How do you grip a surface that bristles with arginines, yet also exposes acids and a small greasy patch? That was the problem posed by this site on a MarR family transcriptional regulator from Actinomycetes. The binder was an antibody Fv, numbered here sequentially along each chain. All structures and binding outcomes were computed predictions, not laboratory measurements.

Target: MMRRGVAERGLTTARAGLLWVLFHGGPMTQRALATRLRVTPRNVTGLLDALEADELVVRGPHPTDRRALLVSLTERGRALTTALRGGRDELAVALFGDIPGPRLEAFHTELETVLERLRAAGATPPRSPSEPARPHGRSD

Starting binder: VH: EVQLVESGGGLVKPGGSLKLSCAASGFTFRYALLSWVRQSPEKRLEWVAEVSNIEGKKYYPDTLTGRFTISRDNAKNTLYLEMTSLRSEDTAMYYCASELDGVEYWGQGTLVTVSA VL: DIVMTQSPSSLAVSVGEKVTMSCRSSQSILEEDYDDYYLAWFQQKPGQSPKMLIYWASTRASGVPDRFTGSGSGTDFTLTISSVQAEDLAVYYCKQYKDSVTFGGGTKLEIK

Predicted complex (target, then binder):
Amino acid sequence: MMRRGVAERGLTTARAGLLWVLFHGGPMTQRALATRLRVTPRNVTGLLDALEADELVVRGPHPTDRRALLVSLTERGRALTTALRGGRDELAVALFGDIPGPRLEAFHTELETVLERLRAAGATPPRSPSEPARPHGRSD
Amino acid sequence: EVQLVESGGGLVKPGGSLKLSCAASGFTFRYALLSWVRQSPEKRLEWVAEVSNIEGKKYYPDTLTGRFTISRDNAKNTLYLEMTSLRSEDTAMYYCASELDGVEYWGQGTLVTVSA
Amino acid sequence: DIVMTQSPSSLAVSVGEKVTMSCRSSQSILEEDYDDYYLAWFQQKPGQSPKMLIYWASTRASGVPDRFTGSGSGTDFTLTISSVQAEDLAVYYCKQYKDSVTFGGGTKLEIK
């Protein structure tokens, strides 16, 4: 469903991911985007060139770092990202909307138990969405 | 392909003036931080001027303040260095450099010789 | 101004050897909001203009071979070539760009 909504709006998954990071995090540097998306600086530049050509993002001067560009959503980019968010929320309602809170909490607990058993068995753990992140803007 | 082509160098007498140009192509010029860097005959590198992206704020080392002026023309994709009151120690290869998203490119340089 | 001191001024090694050269800043070049350093390394081969190898102290520029590694923190920085190749004959410069821009004096690498 998410991939379908993204494709219907003429976006790749990578471009949608970049818009999403800007939507949640606000304006940030290309370097910060590369770090958040776990991609190379050259890859981010290519994504931004495409998104700017579609008038979804804009690059401007950074207020304090003359060597950096600040990337922000345009009005059009914000509208598109909001529409993508709506499709995501509709999927969440479709999957979980009829589950009472206590049962959803119990399901979450059981899922964590299964994940812990998989880790103990030596399987590759899934990526953790809550892993503590390094401070923003850190160079690597 | 990124290209930076410097011109305007040459032989000049002490006290003279020169204006260097750098024609740029292969990248979005207005997004780049642009600079002039010189290399002495002894191979020492020295930053001489910098102009920020977009708004074009200018920066100079304290040691060169008042004699050199950097400027950019975003419509022509051209960077300039105006040098006045030239001295023998200004003899160097002058490089144009661009920085975009951490990546820095240099031209091949233009030679300035200040000699009586 | 922040003074950048490079050492050694020159060295000679054989193909395949590991090379380490250092660069020291006279004061901190840390970006306070981030754990970053305003430090770059450049390679200048004979007859050529300088080419960026490393920026932000440890990030390789595009197309730079994996044998080149930048490291360091505080005021002490290192460029390492893990296995020198014949084409690595060059002068290597470090640069700081925190407030103004200053370069080190260079390290000349020769191949035996």

The first candidate put glutamine in place of heavy Asn53, which hydrogen-bonded to the backbone of target Ala68 and rested against Leu69. It also put alanine, serine and tyrosine in place of light Asp35, Tyr55 and Thr59, which made little or no contact. Predicted affinity moved downward from the baseline, the best design so far. Gln53 kept the Leu69 contact but lost the hydrogen bond, perhaps being too long for it, though any of the mutations could have contributed.

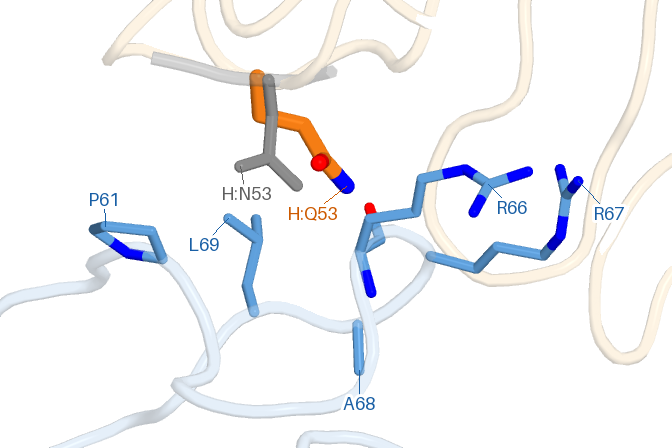
Glutamine in place of heavy Asn53 near target Ala68 and Leu69, with the old side chain gray, the new one orange and target residues blue. Throughout, dashed lines are the polar contacts of just the one model drawn; the text goes by what most predictions agree on, which may be fewer bonds.

Glutamine at heavy 53 returned alongside asparagine in place of heavy Tyr31, which hydrogen-bonded to target Glu52 and lay against Arg59 and Leu69. Serine and aspartate replaced heavy Phe29 and light Glu32, neither a steady contact. Modelled binding deteriorated sharply, and no reliable pose emerged. Losing the tyrosine's broad ring was one plausible cause.

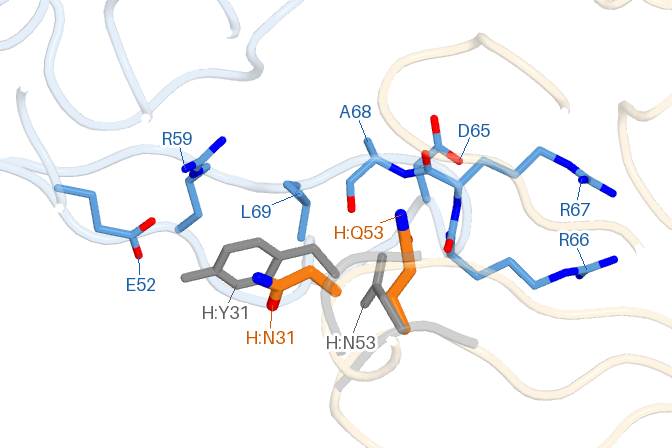
Heavy Gln53 and Asn31 overlaid on the baseline pose, near target Glu52, Arg59 and Leu69.

Next came isoleucine in place of heavy Asn53 and phenylalanine in place of light Tyr97, which held target Arg67 through packing and a backbone hydrogen bond. Predicted binding placed this pair far below the baseline, with no dependable placement. Both mutations stripped polar groups from beside the target's arginine loop, which may have mattered.

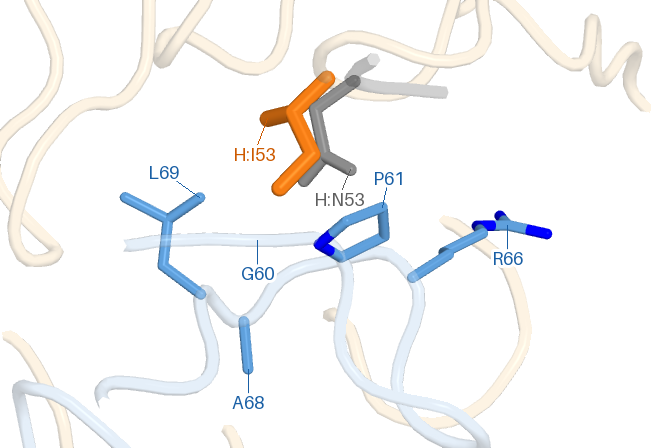
Isoleucine in place of heavy Asn53, near target Ala68 and Leu69.

Another candidate put asparagine in place of light Asp36, the salt-bridge partner of target Arg31. Glutamine replaced heavy Ser52, which grazed target Arg66, while histidine and lysine replaced light Asp33 and Thr59, both without steady contacts. The set was predicted to weaken binding, and its pose was uncertain. Removing two acids and adding a base probably suited this arginine-rich site poorly.

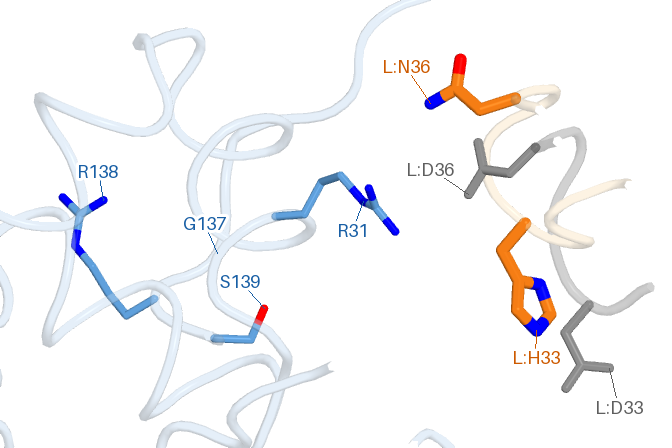
Light Asn36 and His33, with target Arg31 and Arg138.

Then came tyrosine in place of heavy Leu100, which only brushed target Leu69, and arginine in place of light Glu31, which had no steady partner. Predicted affinity moved upward, and both mutations entered the baseline. Tyr100 hydrogen-bonded to target Gln30 and Arg59 and packed against Gln30, Thr45 and Leu69, while heavy Asp101 gave up its hydrogen bonds to Gln30 and Thr45. A ring with a polar tip seemed well matched to this mixed surface. Light Arg31 sat awkwardly near the target's own Arg31, so tyrosine was the likelier contributor, though it was not tested alone.

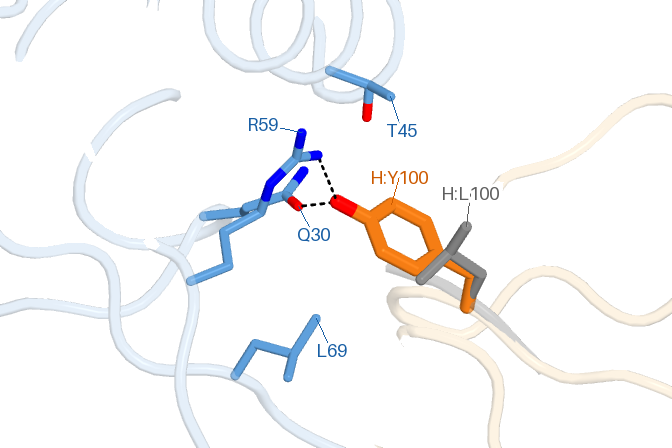
Tyrosine in place of heavy Leu100, among target Gln30, Thr45, Arg59 and Leu69.

The following candidate changed four contact residues: proline in place of heavy Tyr31, glycine for heavy Tyr59 (against target Arg66), threonine for heavy Asp101 (against target Gln30) and methionine for light Asp36. Modelled binding deteriorated severely, leaving no trustworthy pose. Two rings and a salt-bridging acid had gone together, so the cause could not be narrowed down.

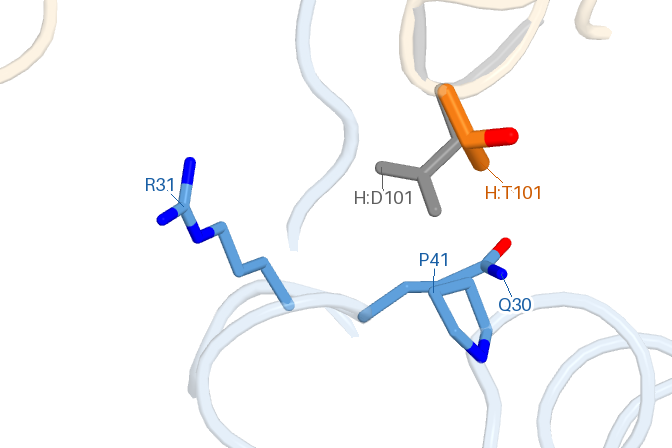
Threonine in place of heavy Asp101, overlaid on the baseline pose near target Gln30, Arg31 and Pro41.

Tryptophan in place of heavy Leu33, which lay against target Arg66 and Arg67, was paired with phenylalanine in place of heavy Glu55, which touched target Pro61. The prediction put them far below the baseline and could not settle on a pose. Tryptophan may have crowded the arginines.

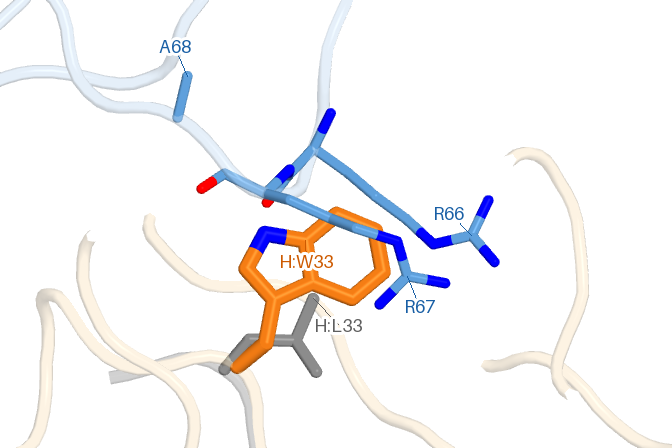
Tryptophan in place of heavy Leu33, overlaid on the baseline pose beside target Arg66 and Arg67.

Arginine in place of heavy Tyr31 came with histidine, arginine and glycine in place of light Tyr38, Lys98 and Val101, which skimmed target Asp65 or Arg67. This combination was predicted to weaken binding greatly, with no clear docking position. Although arginine could in principle pair with target Glu52, it would also approach Arg59 and lack the ring that covered Leu69.

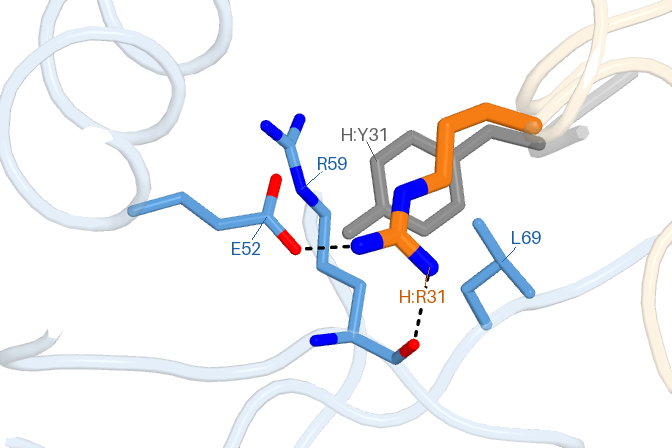
Arginine in place of heavy Tyr31, near target Glu52, Arg59 and Leu69.

The same heavy-chain arginine was then combined with tryptophan in place of heavy Tyr100, alanine for heavy Glu55 and glutamine for light Ser100, a marginal neighbour of target Arg67. Predicted affinity moved steeply downward, and the pose was unresolved. Both tyrosines flanking target Leu69 were gone, and tryptophan presumably could not reproduce Tyr100's hydrogen bonds.

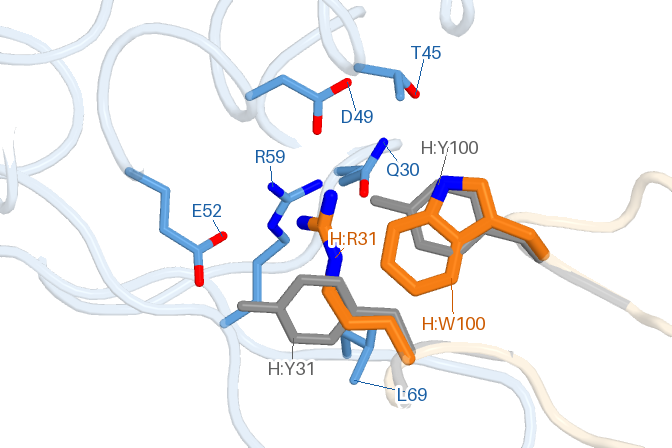
Heavy Trp100 and Arg31 overlaid on the baseline pose, near target Gln30, Glu52, Arg59 and Leu69.

Isoleucine in place of heavy Leu33, the residue against both loop arginines, was tried with methionine in place of light Ser100. Modelled binding remained comparable, and the baseline stood. Ile33 kept only target Arg67, Met100 grazed Arg66, and light Tyr38 settled against target Asp65. A side chain of leucine's size was apparently tolerable at heavy 33.

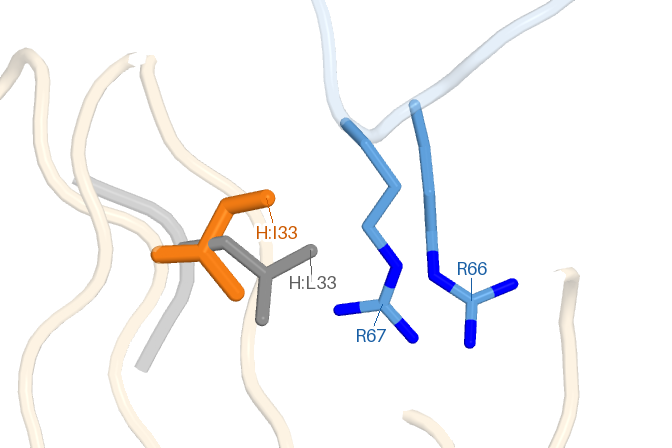
Isoleucine in place of heavy Leu33, beside target Arg66 and Arg67.

Another set put leucine back in place of heavy Tyr100, the partner of target Gln30 and Arg59. It added glycine for heavy Glu55, asparagine for light Arg31 and tyrosine for light Lys98. Its predicted binding fell far below the baseline, without a credible pose. Leucine could not supply the tyrosine's hydrogen bonds, but the starting design had docked with leucine, so the other mutations probably contributed.

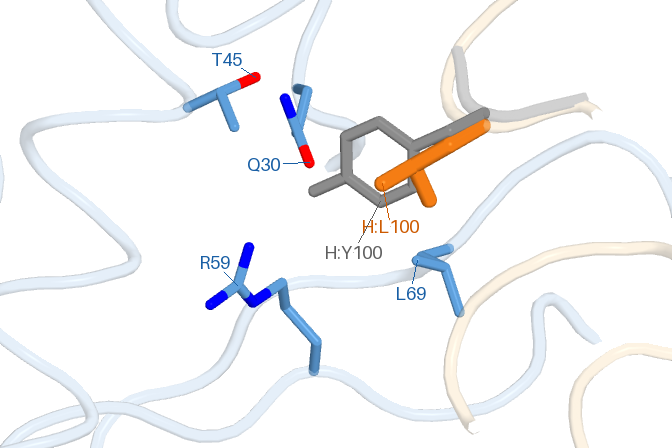
Leucine in place of heavy Tyr100, overlaid on the baseline pose near target Gln30, Thr45, Arg59 and Leu69.

Threonine then went in place of light Tyr34, which hydrogen-bonded to target Thr29 and leaned on target Arg31. Threonine also replaced light Asp35 and glycine replaced heavy Val103, neither a steady contact, and methionine again replaced light Ser100. The set was predicted to strengthen binding, and all four joined the baseline. The new residues hardly touched the target themselves. However, light Arg31 traded its like-charge neighbour for a salt bridge with target Asp65, light Tyr38 packed against Asp65, and light Thr59 hydrogen-bonded to target Arg31. The gain may have come from the light-chain loops resettling.

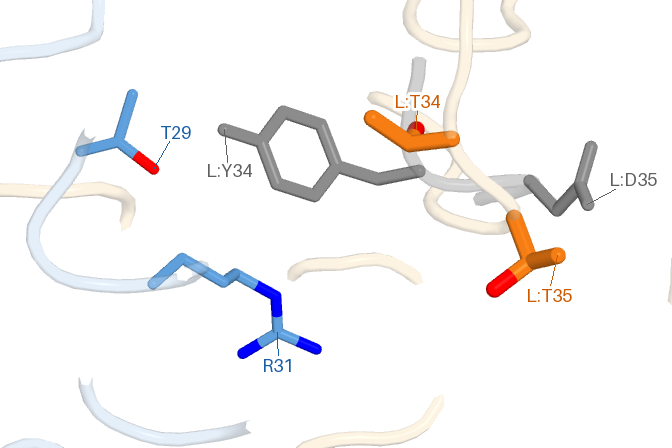
Threonines in place of light Tyr34 and Asp35, near target Thr29 and Arg31.

Lysine in place of heavy Asn53, by now touching only target Leu69, came with phenylalanine in place of heavy Ile54, which covered target Gly60, Pro61 and Leu69. Predicted affinity moved downward. Phe54 kept those contacts and Lys53 added target Arg67 and Ala68, but heavy Glu55 lost Pro61 and heavy Tyr100 lost Gln30. Extra bulk, or a positive charge beside Arg67, may have shifted the fit.

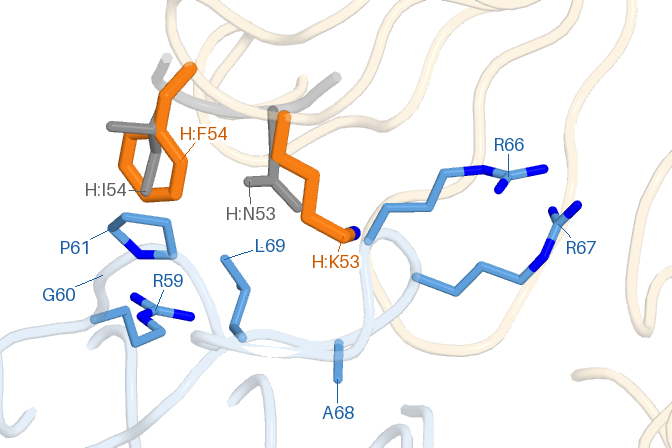
Heavy Phe54 and Lys53, near target Gly60, Pro61, Arg67 and Leu69.

A further candidate put aspartate in place of heavy Tyr100, glycine for heavy Asn53, lysine for heavy Gly102 (just brushing target Arg67) and serine for light Thr59 (bonded to target Arg31). Modelled binding deteriorated greatly. Asp100 and Gly53 made no steady contact, Ser59 lost the hydrogen bond, and Lys102 packed on target Thr45. Aspartate was probably too short to stand in for the ring.

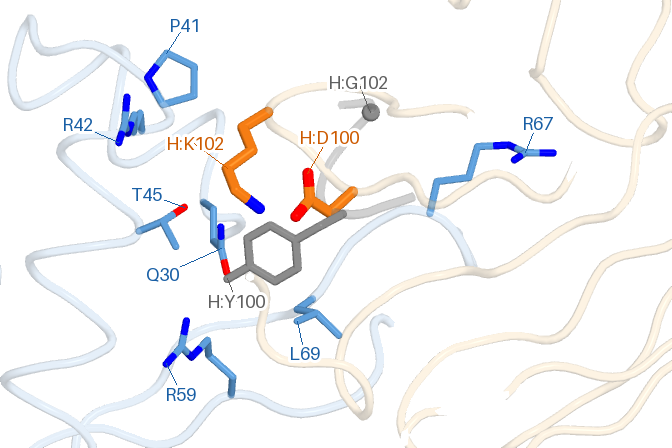
Heavy Asp100 and Lys102, near target Gln30, Thr45, Arg59 and Leu69.

The best design therefore carried heavy Tyr100 and Gly103 with light Arg31, Thr34, Thr35 and Met100. It was predicted to bind far better than the start, with moderate confidence in its interface.

Final binder: VH: EVQLVESGGGLVKPGGSLKLSCAASGFTFRYALLSWVRQSPEKRLEWVAEVSNIEGKKYYPDTLTGRFTISRDNAKNTLYLEMTSLRSEDTAMYYCASEYDGGEYWGQGTLVTVSA VL: DIVMTQSPSSLAVSVGEKVTMSCRSSQSILREDTTDYYLAWFQQKPGQSPKMLIYWASTRASGVPDRFTGSGSGTDFTLTISSVQAEDLAVYYCKQYKDMVTFGGGTKLEIK

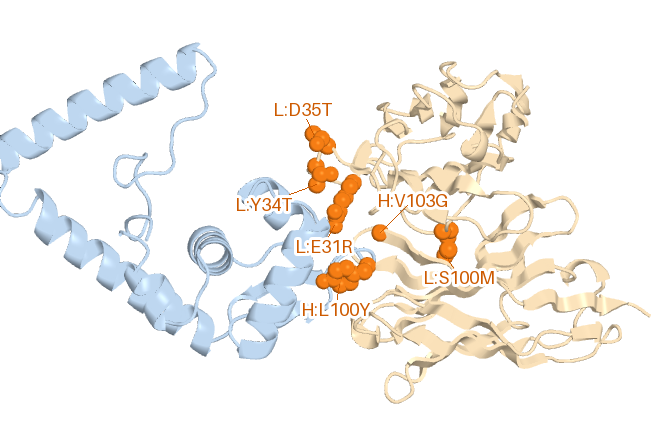
The final complex, with the target pale blue, the binder pale orange and the mutated side chains as orange spheres.

Mutations always came in groups, so lessons about single positions were inferences. The predictions favored tyrosines at heavy 31 and 100, packing on target Leu69 while hydrogen-bonding to Glu52, Gln30 and Arg59. They favored acids facing the arginines: heavy Glu50 and Glu99 and light Asp99 at target Arg66 and Arg67, and light Asp36 at target Arg31. Heavy Tyr59 and light Tyr97 and Trp56 added rings against those same arginines.

Medium aliphatic side chains suited heavy 33 and 54, and asparagine suited heavy 53. Positive charge fitted where it found an acid, as with heavy Arg30 at target Glu52 and light Arg31 at target Asp65. The predictions argued against replacing either key tyrosine, removing light Asp36, or pushing bulk and positive charge toward the target's arginine loop.